The target was a LuxR family transcriptional regulator from Geoalkalibacter.

Target sequence: MKIKVLFADDHAVFHECVKALFSPEENIQVIATASDGRTAVRLARELKPDVIVMDLSMPVLNGIDATRQIIAENSAAKVLALSSHKDRKTILSALKAGARGYVVKDAAIAELLQAIEAVGSGRMYLSSHIIDQVIDSLLVGDEDPAREASPLDRLSAREREILQLLAEGRNAREVAKMLSVSPKTIESHRHNIMQKLGVESSSDLIRLAIREGLTTL

Starting nanobody (VHH), numbered sequentially along the chain: QVQLVESGGGMVQPGGSLRLSCAASGFTFSKHYMSWVRRAPGKGPEWVSIINWDGSDTSYADSVKGRFTISRDNAKNTLYLQMNSLKPEDTALYYCATWVQERGKIKLHWGQGTQVTVSS

A model of the two together, with the target as the first chain:
């Protein structure tokens, strides 16, 4: 029986390459694709794929926060992170969000197929490009409760989602429409976010969000 | 309950060889990455080698490449480290290690260690 895969990536060319490579004769079937994190969460809920391949850098809702939402709704969900990032902070954030594996985007396609099969069978998969960073982090014990990790860790999941949309250039009315809440609710969250992060201007807020990796550009 | 028991350490002269073993129990050994980690006197822990679940992919720290070989026997739940051309700098307590993910937390498990001493 084929492994049912939801593929979430904001690059349309990548979707077509993945579909072509996962031909009907393979053990893997791409049953849906998503171009943003909110769509990925919805399709994961509706289609219940065996494995979710999650690009971490997506608009609207980044892949780390999308992973958190998916796992919060279904703790048995199997997410394989896919990313161009090789830095320790991004890798550990994805794993802490509940990803069962991490593959860098420049890995060979055979590695991506192997990773999907490993995660689908209940194994953790780490790309050979990053595994040494993961074990180094575990050895130095960077999980100190007294240590501050990122200012964004002080935000709720909803606050991070709102911050990402604002940092991507949407105004409070646009964010309210996308999230099906009032603009007053968005402004209240914006104030709370600014208080929690200790920033006093919208431009500083956006700079912080980009610096901390919540979104790009 | 994860248990990892290292053995095979000892004293050896520079240029010598040792083979370390690690008996594993309390988890599905064949589904986990395994690693050798060492702690030299007065220093923090340093990873030495990593092997995936079926042994098809291995990694080594630069300081041991070409001299050390990691392997595993999944039928016996045993991890090995063959150490050749040993140097005084390899003197350390050697641990067998694995990690598991539990609800988004990654926990490192390691054993008591086996001492390797390289001296003339």
């Amino acid at each position: 029986m084929k492994i049912k895969v939801l593929f979430a990536d904001d690059h349309a060319v990548f979707h077509e390459c993945v579909k072509a490579l996962f031909s009907p004769e393979e053990n893997i079937q791409v049953i849906a694709t998503a171009s943003d994190g909110r769509t990925a969460v919805r399709l994961a809920r509706e289609l219940k794929p065996d494995v979710i391949v999650m690009d971490l850098s997506m608009p609207v809702l980044n892949g780390i926060d999308a992973t958190r939402q998916i796992i919060a709704e279904n703790s048995a969900a199997k997410v394989l992170a896919l990313s161009s990032h090789k830095d320790r902070k991004t890798i550990l954030s994805a794993l802490k969000a509940g990803a069962r594996g991490y593959v860098v985007k420049d890995a060979a396609i055979a590695e991506l197929l192997q990773a999907i099969e490993a995660v689908g069978s209940g194994r953790m998969y780490l790309s050979s490009h990053i595994i040494d960073q993961v074990i180094d982090s575990l050895l130095v014990g960077d999980e100190d409760p007294a240590r501050e990790a990122s200012p964004l860790d002080r935000l709720s999941a909803r606050e991070r989602e709102i911050l990402q949309l604002l940092a991507e250039g949407r105004n409070a009315r646009e964010v309210a429409k996308m999230l099906s809440v009032s603009p007053k609710t968005i402004e209240s969250h914006r104030h709370n976010i600014m208080q929690k992060l200790g920033v006093e201007s919208s431009s500083d807020l956006i700079r912080l969000a980009i610096r901390e990796g919540l979104t790009t550009l | 309950q994860v248990q990892l028991v290292e053995s095979g350490g000892g004293m050896v002269q520079p240029g010598g060889s040792l083979r370390l073993s690690c008996a594993a129990s309390g988890f599905t050994f064949s589904k986990h990455y395994m690693s050798w980690v060492r702690r030299a006197p007065g220093k923090g822990p340093e990873w030495v080698s990593i092997i995936n679940w079926d042994g098809s992919d291995t990694s080594y720290a630069d300081s041991v490449k070409g001299r050390f070989t990691i392997s595993r026997d999944n039928a016996k739940n045993t991890l090995y480290l063959q150490m050749n051309s040993l140097k005084p700098e390899d003197t350390a307590l050697y641990y067998c290690a694995t990690w598991v993910q539990e609800r988004g937390k990654i926990k490192l498990h390691w054993g008591q260690g086996t001492q390797v001493t390289v001296s003339s």

Every structure described here, and every gain, loss or tie, was computed rather than measured.

## Candidate 1: Y33S, W99L

In the starting design, the first parent, Tyr33 in CDR1 hydrogen-bonded to the backbone of target Leu126 and rested on Ile131. Trp99 in CDR3 lay against target Leu126, Ile131, Ile135 and Leu138. The candidate was flagged as probably a far looser binder than the parent. It could not be placed reliably on the target. Serine was likely too short to keep the hydrogen bond, though the two changes were not separated.

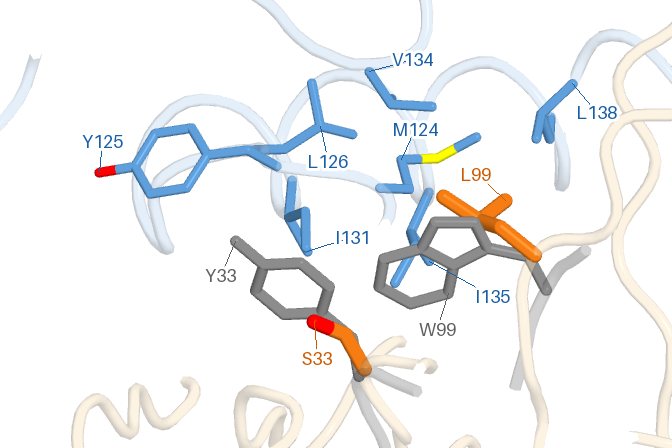
W99L and Y33S near target Leu126, Ile131 and Ile135, with old side chains gray, new ones orange and target residues blue. In every panel, a dashed line is a polar contact in that particular model; the text follows the consensus of the predictions, so the two can differ.

## Candidate 2: Y33R, S59D

Arginine replaced the binder's Tyr33, and aspartate replaced Ser59 in CDR2, which only grazed target Ile131. Predicted binding moved sharply downward. No dependable complex emerged. Arginine can donate hydrogen bonds, but its flexible, charged chain may have been a poor substitute for a ring on a hydrophobic surface.

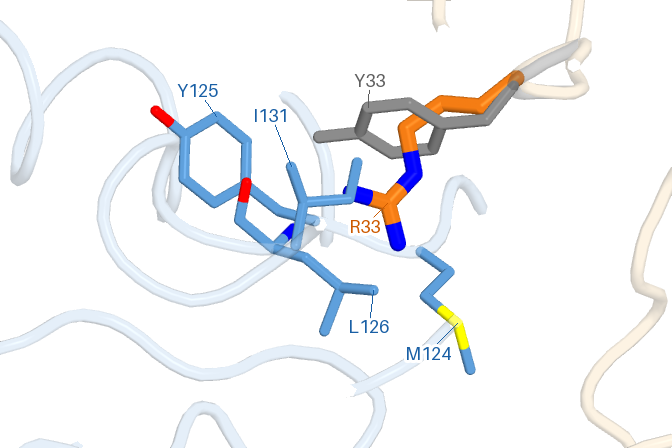
Y33R laid onto the parent's pose, beside target Tyr125, Leu126 and Ile131.

## Candidate 3: I50T, W53P

Both changes fell in CDR2, where Ile50 contacted target Ile131 and Ile135, and Trp53 covered target Ala118, Arg123 and Tyr125. This nanobody was predicted to bind more loosely than the parent. Its placement was uncertain, but both changes removed nonpolar surface, and proline may also have distorted the loop.

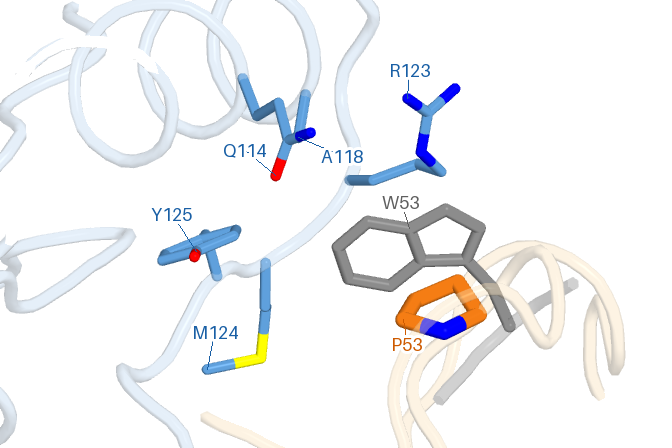
W53P with target Ala118, Arg123 and Tyr125.

## Candidate 4: I50T, I106V

The same change at binder Ile50 was paired with valine at Ile106, a CDR3 residue lying against target Leu95 and Leu138. Together they made the modelled binder less sticky toward the target. The new contacts could not be assigned. Shortening two isoleucines plausibly loosened the fit against the target's hydrophobic helices.

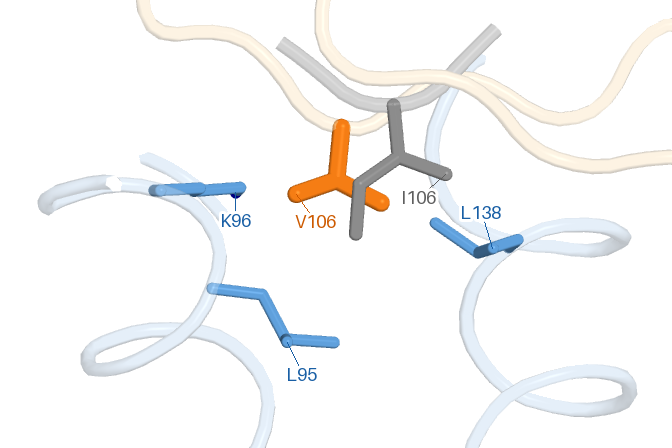
I106V with target Leu95, Lys96 and Leu138.

## Candidate 5: Y33W, L108M

Binder Tyr33, the partner of target Leu126 and Ile131, became tryptophan. Leu108 in CDR3, which met target Leu138 and Leu139, became methionine. Computed affinity declined steeply from the parent's, and no trustworthy bound structure was obtained. Tryptophan is bulkier than tyrosine and lacks its hydroxyl, so an aromatic ring alone may not have sufficed, although L108M could also have contributed.

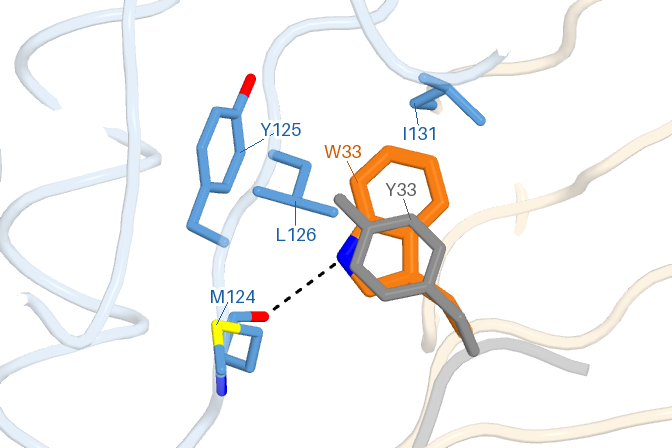
Y33W with target Met124, Leu126 and Ile131.

## Candidate 6: S35F, G104D

Ser35 in CDR1 only brushed target Ile135, and Gly104 in CDR3 lightly touched target Leu95 and Lys96. Benchmarked against the parent, the candidate ranked higher for predicted binding, and both changes were carried forward. Phe35 now pressed against target Ile135, while Asp104 kept just a slight contact with target Lys96. The ring may have filled spare room beside the helix, but neither change was tested alone.

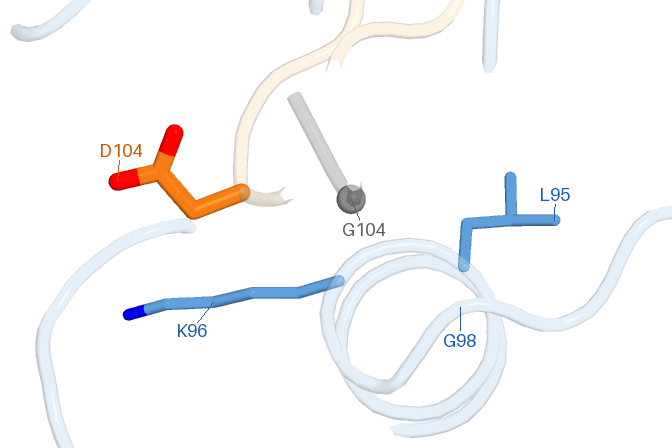
G104D with target Leu95, Lys96 and Gly98.

## Candidate 7: Y33V, I50V

Valine replaced the binder's Tyr33 and Ile50, which had shared target Ile131 and also reached Leu126 and Ile135, respectively. The prediction flagged much looser binding than for the new parent, and left the binding geometry unresolved. Valine cannot make the tyrosine's hydrogen bond, and two shorter side chains probably left target Ile131 poorly covered.

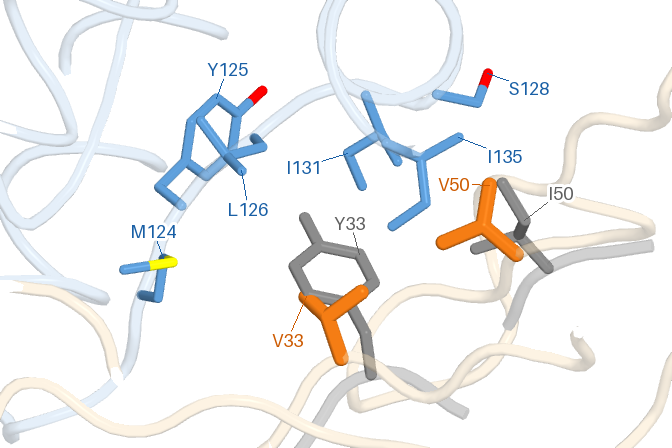
Y33V and I50V with target Leu126, Ile131 and Ile135.

## Candidate 8: V100T, D104G

In CDR3, Val100 had no consistent target contact, and Asp104, here returned to glycine, skimmed target Lys96. The direction of computed binding was upward, and this candidate became the parent. Thr100 likewise had no steady partner, while Gly104 lightly touched target Leu95, Lys96 and Gly98. These contacts did not explain the gain; an effect on loop shape was possible.

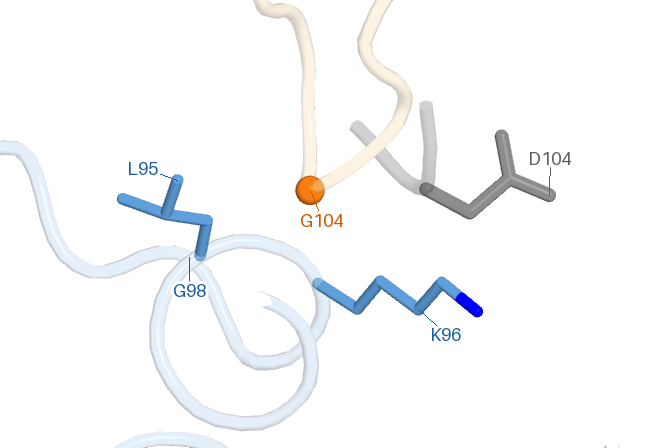
D104G with target Leu95, Lys96 and Gly98.

## Candidate 9: F35S, L108Y

Binder Phe35, which sat on target Ile135, reverted to serine, and binder Leu108, against target Leu138, became tyrosine. The candidate was expected to hold the target far more loosely than the parent. It had no reliable docked arrangement. Removing the ring at 35, crowding position 108, or both could have been responsible.

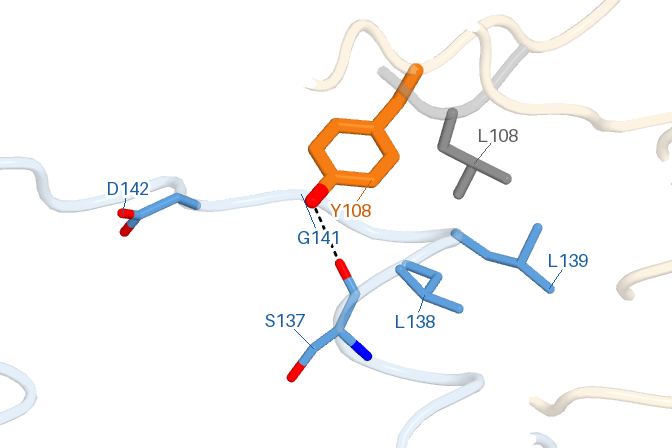
L108Y with target Ser137, Leu138 and Leu139.

## Candidate 10: K31Y, L108F

Aromatic residues replaced Lys31 in CDR1, which lay along target Arg123, and binder Leu108, next to target Leu138. In the prediction, the pair rendered the binder much less sticky.

Both rings kept those partners, but contacts shifted elsewhere. Binder Tyr33 gained packing against target Leu126, and binder Arg103 against target Ser75. The binder's Pro45, Trp47 and Trp99 lost their packing with target Leu139, Asp132 and Ile131, respectively. This suggested that the added bulk had altered how the whole nanobody sat.

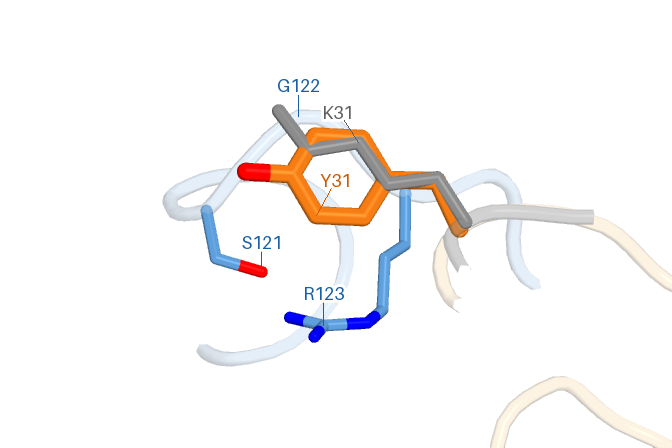
K31Y with target Ser121, Gly122 and Arg123.

## Candidate 11: Q101L, R103K

Gln101 in CDR3 hydrogen-bonded to the backbone of target Leu95 and Ala99 and leaned on Met124. Nearby, binder Arg103 grazed target Lys96. Estimated affinity fell far below the parent's. Leu101 packed against target Arg100 instead, and Lys103 made no lasting contact. Leucine has no amide to satisfy backbone polar groups, so the missing hydrogen bonds were a plausible cause, though R103K was not ruled out.

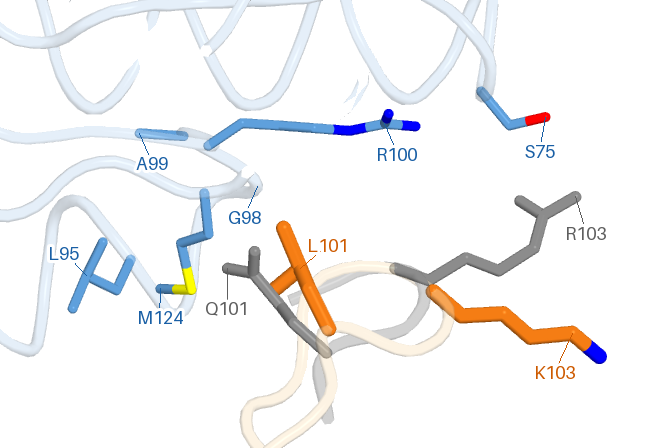
Q101L and R103K with target Leu95, Ala99, Arg100 and Met124.

## Candidate 12: W53Q, Q101L

Leucine again replaced the binder's hydrogen-bonding Gln101, while glutamine replaced Trp53, which had spanned target Ala118, Arg123 and Tyr125. Set against the parent, the candidate ranked far lower for computed binding. No convincing complex was found. It had presumably given up both a broad aromatic contact and a polar anchor.

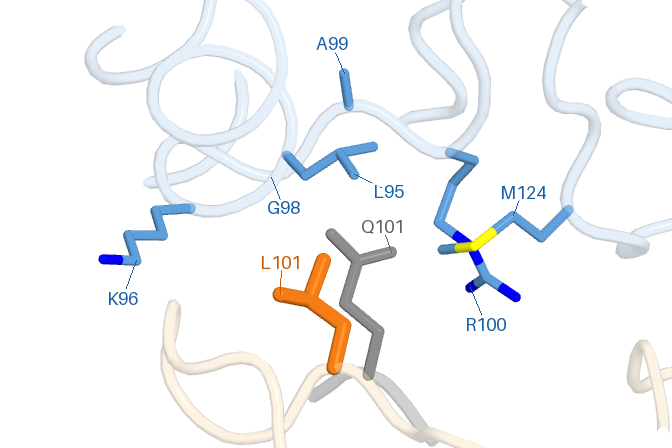
Q101L with target Leu95, Ala99 and Met124.

## Candidate 13: K31Y, F35H

These CDR1 changes replaced Lys31, beside target Arg123, and Phe35, on target Ile135. The model flagged this binder as probably far looser than the parent.

Tyr31 still lay on target Arg123, but His35 scarcely reached target Ile135. The binder's Ile50, Trp99 and Leu108 also lost packing with target Ile135, Met124 and Leu138, respectively. A smaller, polar ring likely suited the hydrophobic patch less well, although K31Y had now appeared in two large predicted losses.

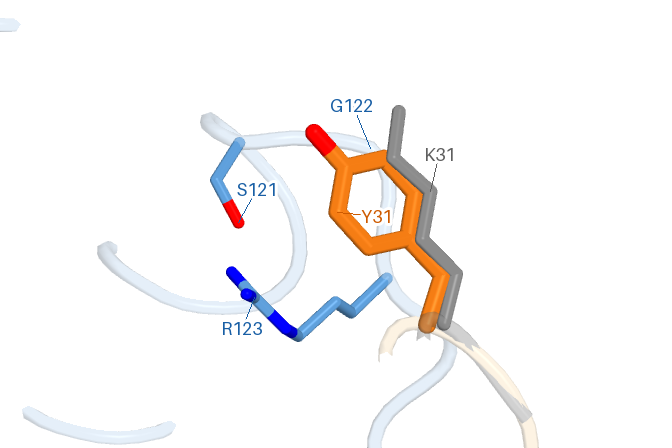
K31Y beside target Gly122 and Arg123.

## Candidate 14: W99Y, I106L

In the parent's CDR3, Trp99 contacted target Met124, Leu126, Ile131, Ile135 and Leu138, and Ile106 bridged target Leu95 and Leu138. Predicted binding went down.

Tyr99 retained target Met124, Ile131 and Leu138, Leu106 kept only target Leu95, and binder Ile50 picked up target Asp132. Leucine's different branching may have broken the bridge, or tyrosine's hydroxyl may have sat poorly among nonpolar neighbours.

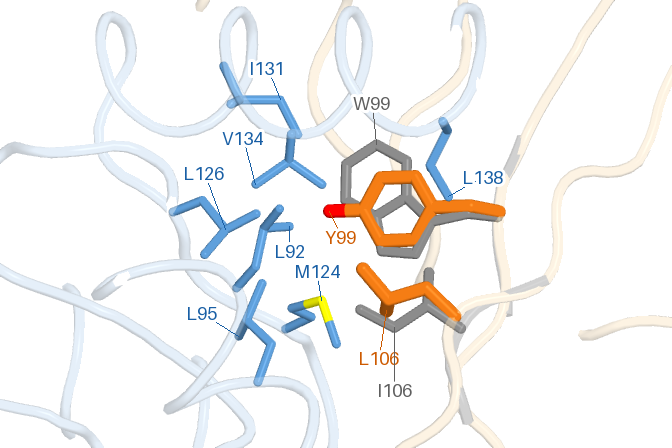
W99Y and I106L with target Leu95, Met124, Ile131 and Leu138.

## Candidate 15: R103S, G104N

The binder's Arg103 and Gly104 both skirted target Lys96, with the glycine also brushing Leu95 and Gly98. The candidate was modelled as binding more loosely than the parent. Ser103 just reached target Gly98, and Asn104 target Lys96. Such faint contacts offered little explanation, though the loop may have favored glycine's backbone freedom.

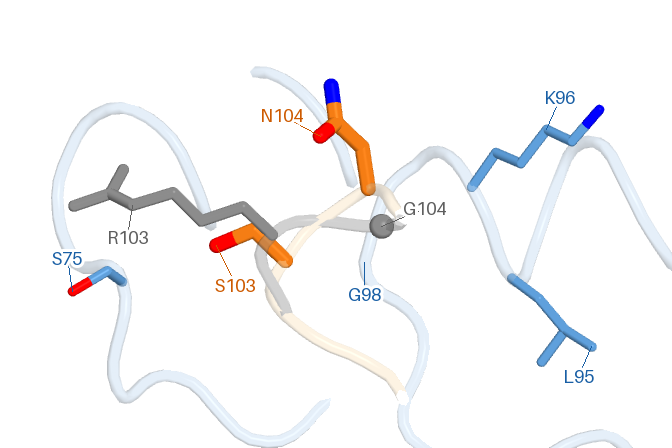
G104N and R103S with target Leu95, Lys96 and Gly98.

## Candidate 16: K31D, W99L

Binder Lys31 lay against target Arg123, and binder Trp99 covered target Met124, Leu126, Ile131, Ile135 and Leu138. The changes were predicted to make the binder stickier, and both were kept.

Asp31 stayed against target Arg123 and formed a salt bridge with it, whereas Leu99 only skimmed target Val134, Ile135 and Leu138. Exchanging like charges for opposite ones may have outweighed the reduced packing, or the tryptophan may have mattered less than its contacts implied. W99L had also been in candidate 1, but there Tyr33 was missing.

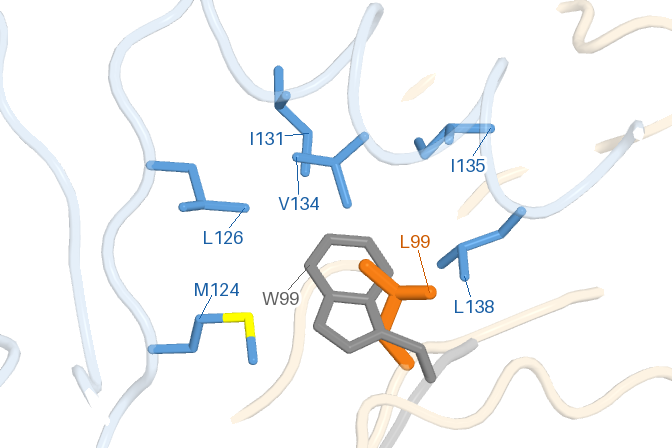
W99L with target Ile131, Val134, Ile135 and Leu138.

## Candidate 17: S30E, R103L

Ser30 in CDR1 made marginal contact with target Arg123, as Arg103 in CDR3 did with target Lys96. Computed affinity showed no real departure from that of the parent, which was retained. Glu30 still only grazed target Arg123, forming no salt bridge, and Leu103 settled against target Ser75. Both positions were probably too peripheral to matter much, unless their effects cancelled.

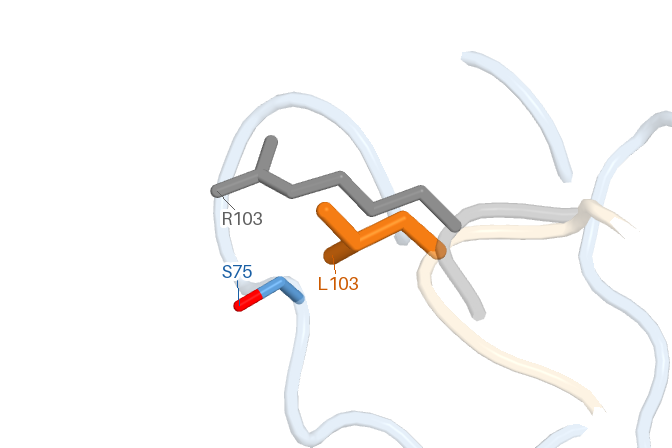
R103L with target Ser75.

## Overall result and target preferences

Candidate 16 was the best design. It carried K31D, S35F, W99L and V100T and ranked far above the start for predicted binding, with an interface modelled at moderate confidence.

Final sequence: QVQLVESGGGMVQPGGSLRLSCAASGFTFSDHYMFWVRRAPGKGPEWVSIINWDGSDTSYADSVKGRFTISRDNAKNTLYLQMNSLKPEDTALYYCATLTQERGKIKLHWGQGTQVTVSS

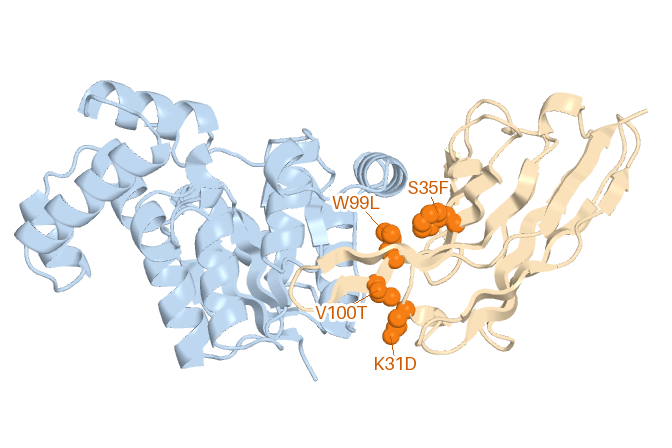
The final complex, with the target pale blue, the binder pale orange and side chains that differ from the start as orange spheres.

The predictions favored a close hydrophobic fit along the target's Ile131, Ile135, Leu138 and Leu139. The binder supplied it through Phe35, Ile50, Ile106 and Leu108, with framework Val37, Pro45, Trp47 and Trp110, which were never varied. Trp47 also hydrogen-bonded to target Asp136. Around this core, the favored binder had tyrosine at 33 and glutamine at 101 to bond with the target backbone, tryptophan at 53 over target Arg123 and Tyr125, and aspartate at 31 to pair with that arginine. It accommodated leucine at 99 and kept glycine at 104.

Because changes came in pairs, advice on single positions remained an inference. The predictions argued against replacing the binder's Tyr33, Trp53, Gln101 or Ile106, shortening Ile50, putting a polar residue at 35, or placing aromatic rings at 31 or 108.